# Reading a Nanobody Interface, Edit by Edit

## The target and its site

The target is a truncated beta-1,3-galactosyltransferase from Campylobacter; enzymes of this family add galactose to growing sugar chains. The binder is a nanobody. Both are numbered sequentially along the chain shown.

Target sequence: MPKISIILPTFNVEKYIAKALESCINQSFKDIEIIVVDDCGSDKSIDIAKEYAKKDDRIKIIHNEENLNF

Starting binder sequence: QVQLVESGGGLVQAGGSLRLSCAVSGRTIILYNLGWFRQAPGKEREFVAGIIVLRGKTYVADSAKGRFTISRDNAKNSVYLQMDSLKPEDTALYYCAAKTMRVYSGEGDEPSRVYWGQGTQVTVSS

Backbone model:
């Protein structure tokens, strides 16, 4: 399990998400996970994040659920 | 692989308290909805309390409201059930359960799965 989890809340940030992810990816400390929280925006933010996730397995995108389910 | 290990069960007098722990290995609990369920002999498994870990939002079944509190410790990758004012009808095998939030990784959407622990016995004597 990674030592540090970086949480990136993501809502309509298509202009910034790539730079934010590159900043996380390029850190010297590599034992991290990068959790992109899909807050259900309407722009290309999550599409961009998915492309980064394909290139770096430390990146995961989760959908922000409002209700508990099992 | 995700593994859930419950602890903290035991025998307690009515009116007493117990704290159950669920230690999660394999993945960060932030990716999960976690909950406590219980099953008494001859009864169906029932929901007790749950938490959407990412949001910190908690839910408690009506039978346990005001008496039980669910909490988390992200650093220990653990969830807890504080049980106060225990009654004989709380006697059951208590299970921790985890269900993945919808997750996309570089390999695509991950299947949603429910993981269960082995259970820890709580016995409340009158």
């Amino acid at each position: 399990m990674p030592k540090i989890s970086i949480i990136l809340p993501t809502f309509n940030v298509e202009k910034y998400i790539a730079k934010a992810l590159e900043s996380c990816i390029n850190q010297s400390f590599k034992d991290i996970e990068i959790i992109v929280v899909d807050d259900c925006g309407s722009d290309k933010s999550i599409d961009i994040a998915k492309e980064y996730a394909k290139k770096d397995d430390r990146i995961k995108i989760i959908h922000n659920e409002e209700n508990l389910n099992f | 692989q995700v593994q859930l290990v419950e602890s903290g069960g035991g025998l307690v007098q009515a009116g007493g308290s117990l704290r159950l722990s669920c230690a999660v290995s394999g993945r960060t609990i932030i990716l999960y909805n976690l909950g406590w369920f219980r099953q008494a002999p001859g009864k169906e498994r029932e929901f007790v309390a749950g938490i959407i870990v990412l949001r910190g939002k908690t839910y408690v079944a009506d039978s346990a409201k005001g008496r039980f509190t669910i909490s988390r410790d992200n650093a220990k990758n653990s969830v807890y059930l504080q049980m106060d004012s225990l009654k004989p009808e709380d006697t059951a095998l208590y299970y921790c359960a985890a269900k993945t939030m919808r997750v996309y990784s570089g390999e695509g959407d991950e299947p949603s799965r429910v993981y269960w622990g082995q259970g820890t016995q709580v016995t409340v004597s009158s």

Every structure and every outcome below is a computed estimate; none has been measured in a laboratory.

The target's site has three characters. Its strands offer a greasy patch: Ile7, Ile35, Val37 and Ile62. Its loops carry acidic and polar groups, including Asp39, Asp57, Asn64, Glu65 and Glu66, and end in the hydrophobic Leu68 and Phe70. A helix adds Lys50, Ala53 and Lys54. In the starting binder, CDR1 and CDR2 cover the greasy patch and the acidic loop, while CDR3 runs along the strand from Ile61 to His63 and reaches the helix. This binder is the first "current lead", against which edits are compared.

## Trial 1: p.Arg27Trp + p.Met101Ser

Together, these edits appear inconsequential for predicted binding. In CDR1, binder Arg27 sits near target Lys60, a pairing of like charges; Trp27 packs against that lysine instead. In CDR3, residue 101 only grazes Ile62, His63 and Glu65, whether Met or Ser. Removing a mild repulsion may simply be worth little here. The current lead stays as it is.

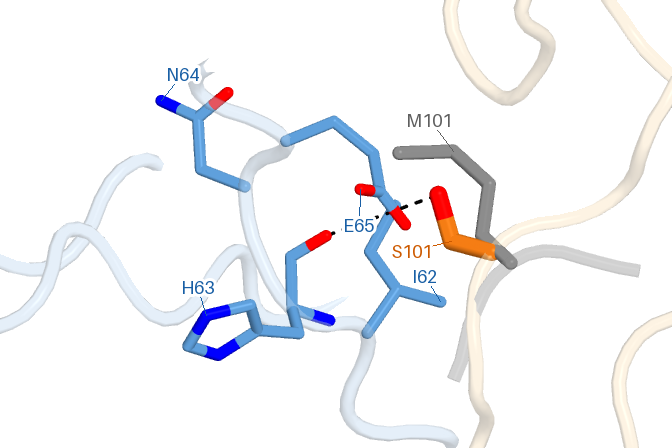
Binder position 101 before (gray) and after (orange) p.Met101Ser, with target Ile62, His63, Asn64 and Glu65 in blue. The close-ups each come from a single predicted structure, whose polar contacts are dashed; the text follows the consensus of the predictions, so the two can differ.

## Trial 2: p.Leu34Phe + p.Arg55Lys

Carrying both edits, the binder is predicted to form a stronger interaction with the target than the current lead does. In CDR2, Arg55 hydrogen-bonds to Asn64 and packs on Glu66; Lys55 packs on Asn64 and forms a salt bridge with Glu66. In CDR1, Phe34 adds only a light touch on Leu68 to the one on Phe70. Opposite charges at position 55 plausibly help, but the edits are not separated. Both carry forward.

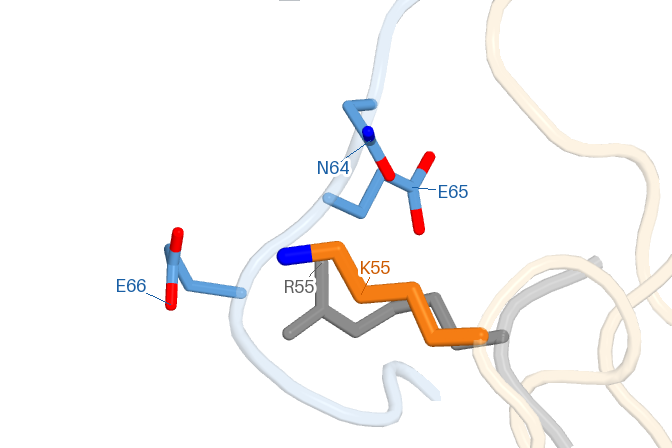
Binder position 55 before and after p.Arg55Lys, with target Asn64, Glu65 and Glu66.

## Trial 3: p.Arg27Met + p.Ile51Glu + p.Gly106Ile

The interface after these edits is, by prediction, about as stable as before. Met27 has no steady contact, and residue 51 in CDR2 merely brushes Leu68 in either form. In CDR3, Ile106 gains packing on Lys54 and Asp57, where Gly106 had little to offer. Elsewhere, Asn33 loses its hydrogen bond to Glu65 and its packing on Leu68. These gains and losses may offset one another. The current lead is unchanged.

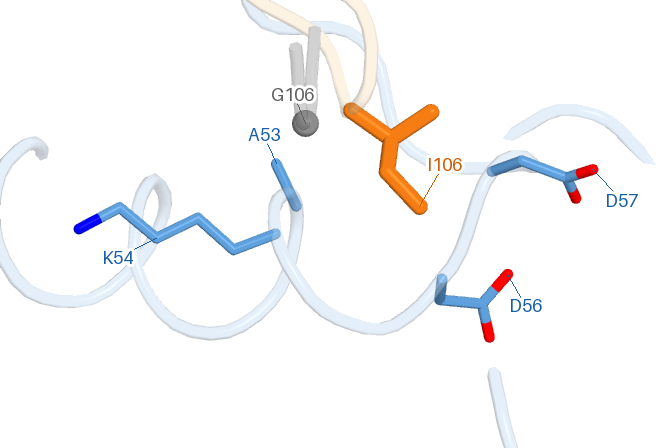
Binder position 106 before and after p.Gly106Ile, with target Ala53, Lys54, Asp56 and Asp57.

## Trial 4: p.Ile30Leu + p.Met101Ser

According to the prediction, this variant binds the target no differently from the current lead. In CDR1, Ile30 packs on Ile7; Leu30 reaches both Ile7 and Ile35. In CDR3, Met101 packs on Glu65, whereas Ser101 makes only slight contact there. Asn33 and the backbone of Arg102 also lose hydrogen bonds to Glu65. The extra greasy contact may be paid for at the acidic loop. Neither edit is kept.

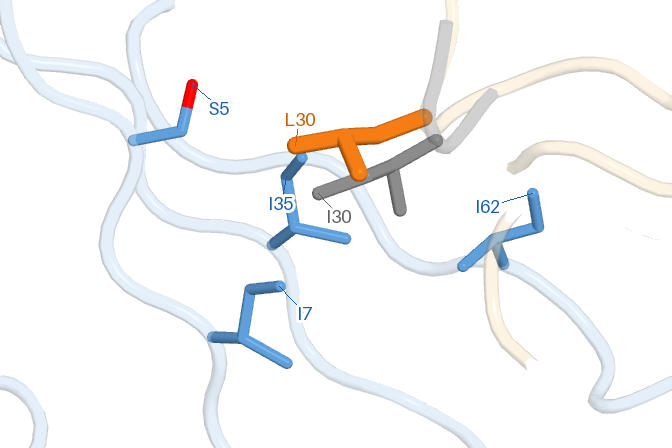
Binder position 30 before and after p.Ile30Leu, with target Ser5, Ile7, Ile35 and Ile62.

## Trial 5: p.Ile30Leu + p.Leu54Ile + p.Gly106Arg + p.Asp109Glu

This combination is worth a look, because it is predicted to improve binding to the target. Leu30 again spans Ile7 and Ile35, and Ile54 in CDR2 adds Ile7 to the Val37 and Ile62 contacts of Leu54. Arg106 hydrogen-bonds to the backbone of Lys54 and forms a salt bridge with Asp57. Glu109 lightly touches Lys50 and His63. Better greasy packing and a new charge pair are likely contributors, though no single edit can claim the gain. All four carry forward.

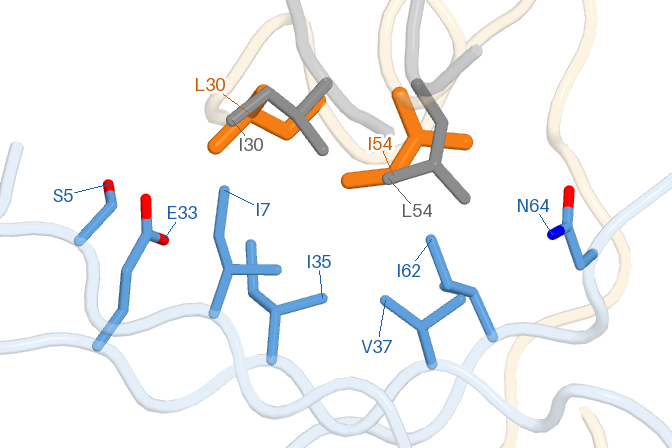
Binder positions 30 and 54 before and after p.Ile30Leu and p.Leu54Ile, with target Ser5, Ile7, Glu33, Ile35, Val37, Ile62 and Asn64.

## Trial 6: p.Lys57Tyr + p.Arg102Tyr + p.Glu109Asn

These edits appear strongly detrimental to predicted binding. In CDR2, Tyr57 loses Lys57's light touch on Glu66. In CDR3, Tyr102 keeps both the backbone pairing and the packing at His63, while Asn109 loses the slight contacts of Glu109. Lys55 also gives up its hydrogen bond to the backbone of Glu65. Removing charges that complement Glu66 and Lys50 may hurt, but the visible losses look small for so large a drop. The current lead stays.

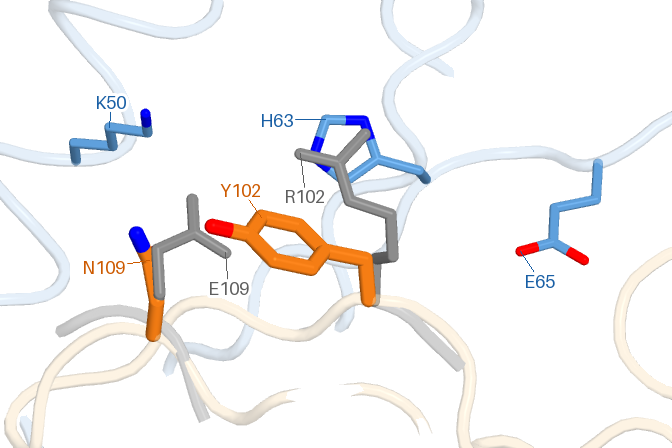
Binder positions 102 and 109 before and after p.Arg102Tyr and p.Glu109Asn, with target Lys50, His63 and Glu65.

## Trial 7: p.Leu30Ile + p.Ala97Val + p.Met101Lys + p.Arg106Trp

With these edits, the binder is predicted to form a weaker interaction than that of the current lead. Ile30 loses Ile35, and Val97 still packs on Phe70, as Ala97 does. Lys101 gains a salt bridge with Glu65, but Trp106 cannot replace Arg106's salt bridge with Asp57; it packs there and pairs by backbone with Ala53. One charge pair is thus exchanged for another, and the lost greasy contact may tip the balance. None of the four is kept.

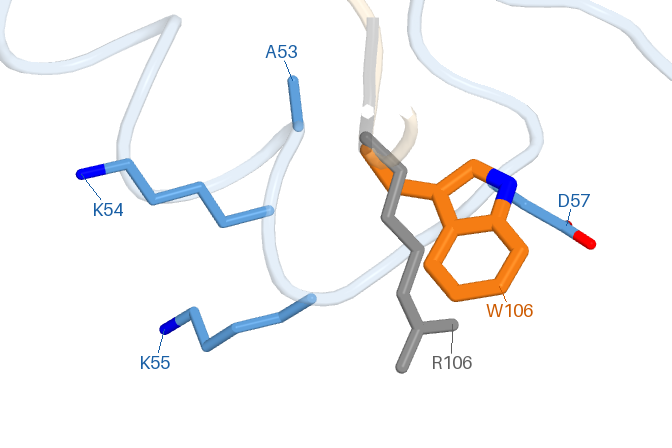
Binder position 106 before and after p.Arg106Trp, with target Ala53, Lys54, Lys55 and Asp57.

## Trial 8: p.Tyr32Phe + p.Phe34Leu

The interface after these two CDR1 edits is plausibly less stable, by prediction. Residue 32 has no steady target contact in either form, and residue 34 only grazes Leu68 and Phe70 in both. Around them, Lys55 gains a salt bridge with Asp39, while Thr28 loses a hydrogen bond to Glu33 and Asn33 its packing on Leu68. The contacts do not clearly explain the decline. The current lead keeps Tyr32 and Phe34.

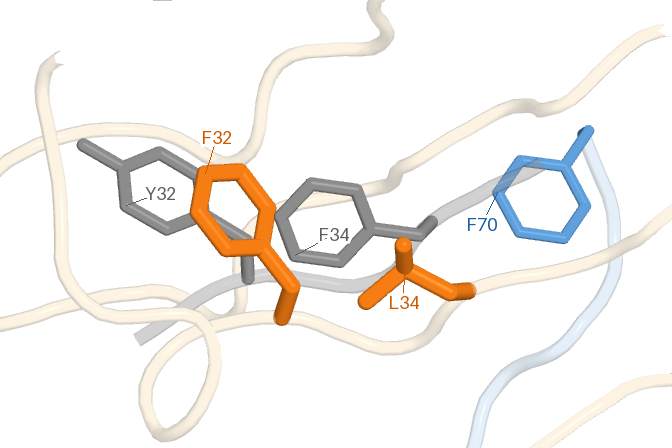
Binder positions 32 and 34 before and after p.Tyr32Phe and p.Phe34Leu, with target Phe70.

## Trial 9: p.Ile54Phe + p.Lys55Asp + p.Tyr59Trp

According to the prediction, this CDR2 variant binds the target worse than the current lead. Phe54 keeps Val37 and Ile62 but loses Ile7. Asp55 only brushes Asn64, without Lys55's hydrogen bond to the backbone of Glu65. Trp59 packs on Asn67 and Leu68 but drops Tyr59's hydrogen bond to the backbone of Glu66. An acid at position 55, beside Glu65 and Glu66, probably meets repulsion. The current lead is unchanged.

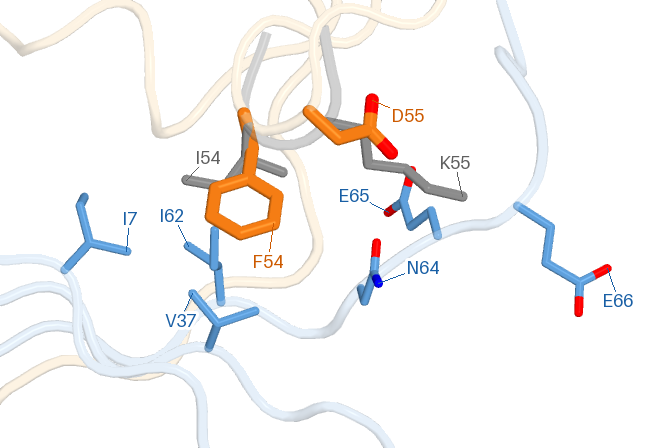
Binder positions 54 and 55 before and after p.Ile54Phe and p.Lys55Asp, with target Ile7, Val37, Ile62, Asn64, Glu65 and Glu66.

## Trial 10: p.Lys55Arg + p.Arg106Ser

This pair is worth a look, because it is predicted to leave binding to the target essentially unmoved. Arg55 forms a salt bridge with Asp39 and hydrogen bonds to the backbone of Glu65 and Glu66. Ser106 still packs on Asp57 but loses Arg106's salt bridge and its hydrogen bond to the backbone of Lys54. A charge contact gained in CDR2 may compensate for one lost in CDR3. Neither edit is kept.

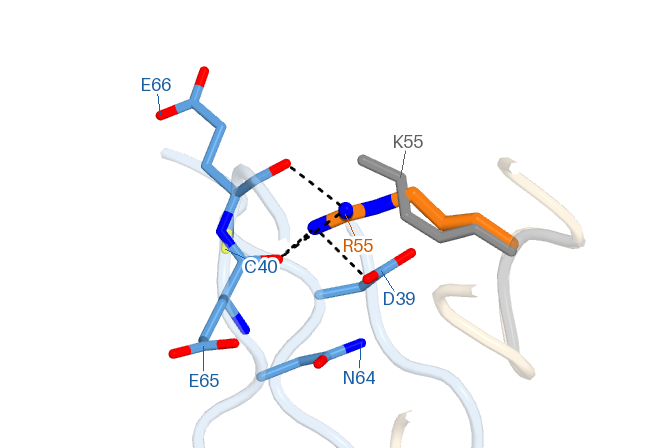
Binder position 55 before and after p.Lys55Arg, the old binder laid onto the new pose, with target Asp39, Cys40, Asn64, Glu65 and Glu66.

## Trial 11: p.Tyr32Phe + p.Phe34Leu + p.Met101Ser

This triple edit appears beneficial to predicted binding. Residues 32 and 34 behave as in Trial 8, with little or no contact of their own. Met101 packs on Ile62 and Glu65; Ser101 packs on Ile62 and Asn64 and hydrogen-bonds to Asn64. Because Trial 8 tests the other two edits alone, the comparison isolates p.Met101Ser as favorable in this setting. A small polar side chain plausibly suits polar Asn64. All three edits carry forward.

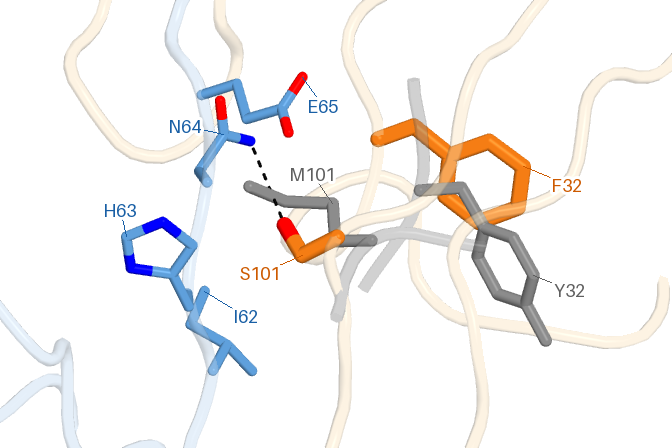
Binder positions 32 and 101 before and after p.Tyr32Phe and p.Met101Ser, with target Ile62, His63, Asn64 and Glu65.

## Trial 12: p.Thr28Ser + p.Gly50Tyr + p.Ser101Asn + p.Tyr104Val

Carrying these edits, the binder is predicted to form a far weaker interaction than that of the current lead. Ser28 gains a hydrogen bond to Glu33, and Tyr50 packs on Leu68. Asn101, however, loses the hydrogen bond to Asn64, and Val104 keeps Lys50 and the backbone pairing with Ile61 but loses packing on Ala53 and Ile61. Val's smaller side chain probably covers less of the helix and strand. The current lead stays.

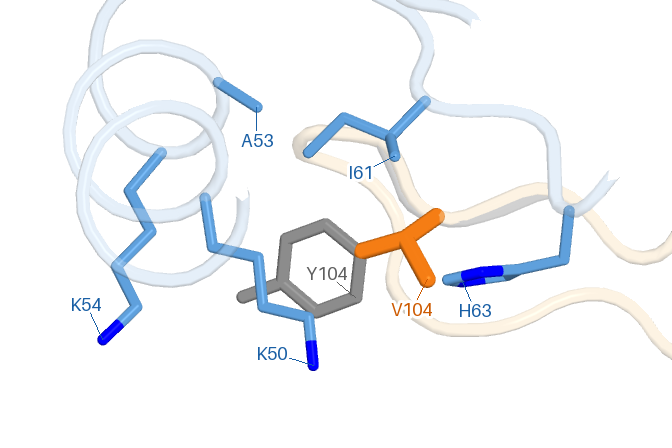
Binder position 104 before and after p.Tyr104Val, with target Lys50, Ala53, Lys54, Ile61 and His63.

## Trial 13: p.Leu34Thr + p.Arg102Ile + p.Tyr104Trp + p.Glu109Lys

The interface after these edits is, by prediction, much less stable. Thr34 makes the same faint contacts as Leu34. Ile102 loses both the backbone pairing and the packing at His63. Trp104 holds Lys50 and Ile61 but not Ala53, and Lys109 loses Glu109's light touch on Lys50. Placing a positive charge near that lysine is likely unhelpful, though the blame cannot be divided. No edit is kept.

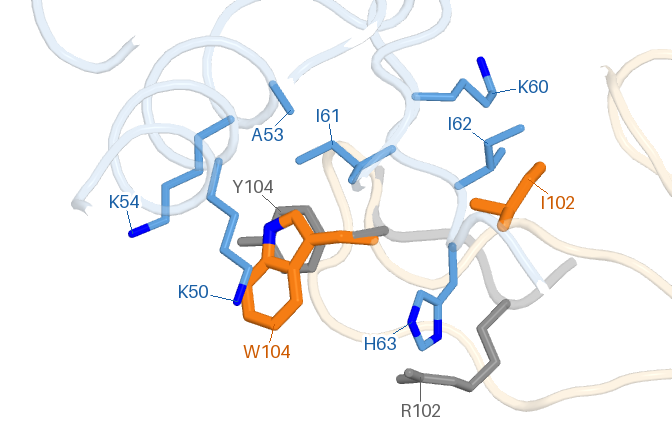
Binder positions 102 and 104 before and after p.Arg102Ile and p.Tyr104Trp, with target Lys50, Ala53, Lys54, Lys60, Ile61, Ile62 and His63.

## Trial 14: p.Gly50Trp + p.Val114Asp

According to the prediction, this variant binds the target worse than the current lead. Trp50 gains packing on Leu68 and Phe70, where Gly50 barely reaches. Asp114, in CDR3, still packs on Phe70, as Val114 does. Meanwhile Asn33 loses its hydrogen bonds to Asn64 and the backbone of Asn67, and Ile52 leaves Leu68. A charged side chain against Phe70 is probably a poorer match than a greasy one. The current lead is unchanged.

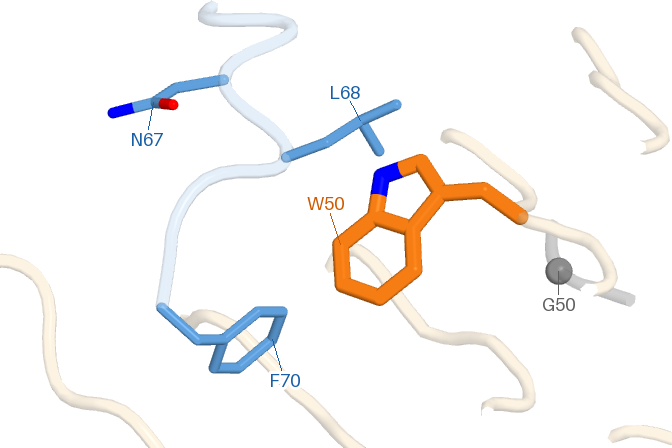
Binder position 50 before and after p.Gly50Trp, with target Asn67, Leu68 and Phe70.

## Trial 15: p.Tyr59Met + p.Tyr104Arg

The pair is worth a look, because it is predicted to impair binding to the target. Met59 still packs on Leu68, as Tyr59 does. Arg104 keeps the backbone pairing with Ile61 and some packing on Lys50, but loses Ala53 and the side-chain packing on Ile61. Its positive charge also lies close to that of Lys50, and repulsion between them likely contributes. Neither edit is kept.

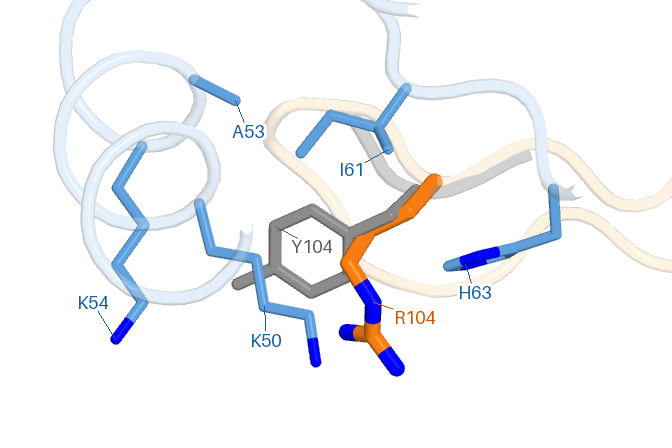
Binder position 104 before and after p.Tyr104Arg, with target Lys50, Ala53, Lys54, Ile61 and His63.

## Trial 16: p.Val103Ile + p.Arg106Pro

These CDR3 edits appear strongly detrimental to predicted binding. Val103 packs on Lys60; Ile103 only grazes Ile61 and Ile62. Pro106 still packs on Lys54 but loses Arg106's hydrogen bond to that residue's backbone and its salt bridge with Asp57. Proline has no charge to offer the aspartate, a probable part of the cost. The current lead stands.

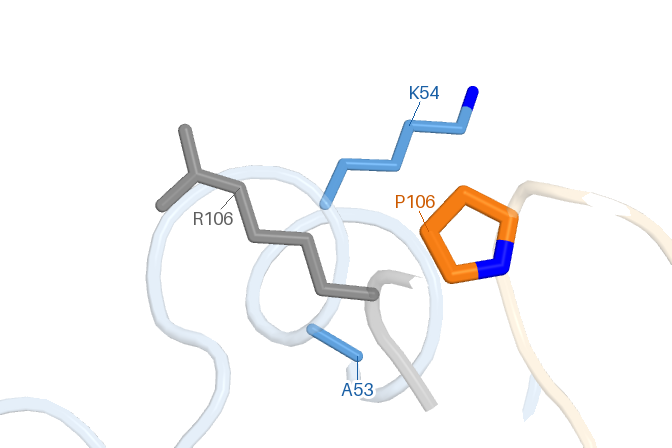
Binder position 106 before and after p.Arg106Pro, the old binder laid onto the new pose, with target Ala53 and Lys54.

## The final design

The best design is the one from Trial 11, predicted to bind far better than the starting binder. It differs by p.Ile30Leu + p.Tyr32Phe + p.Leu54Ile + p.Arg55Lys + p.Met101Ser + p.Gly106Arg + p.Asp109Glu; position 34 is Leu again.

Final binder sequence: QVQLVESGGGLVQAGGSLRLSCAVSGRTILLFNLGWFRQAPGKEREFVAGIIVIKGKTYVADSAKGRFTISRDNAKNSVYLQMDSLKPEDTALYYCAAKTSRVYSREGEEPSRVYWGQGTQVTVSS

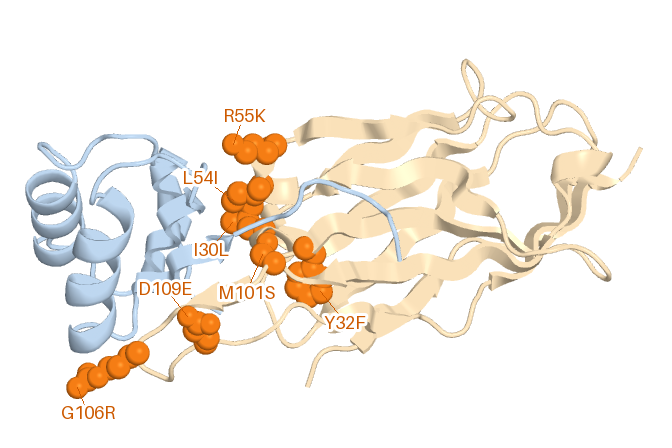
The whole final complex, target pale blue and binder pale orange, with side chains that differ from the start as orange spheres.

## What this target wants from a binder

The predictions favor matching each part of the site in kind. Against the greasy patch, positions 30 and 54 suit aliphatic side chains; Leu30 and Ile54 serve the best design, and Phe54 appears only in a weaker combination. Facing the acidic loop, position 55 wants a positive charge: Lys and Arg both find partners, while Asp arrives with a loss.

In CDR3, Ser101 is the best-supported choice, though its benefit depends on its surroundings, since it brings no gain in Trials 1 and 4. Arg106 pairs well with Asp57, yet Ser106 holds level alongside Arg55, so it is helpful rather than proven essential. Tyr104 is best left alone: Val, Trp and Arg all accompany losses. Arg102 and an acid at 109 also look worth keeping, although their replacements are always tested in company.

What to avoid is adding bulk for its own sake. Tyr or Trp at position 50 gains packing but comes with weaker predicted binding. Avoid, too, acids beside Glu65 and Glu66, and extra positive charge beside Lys50. Position 27 appears tolerant, and offers little to gain.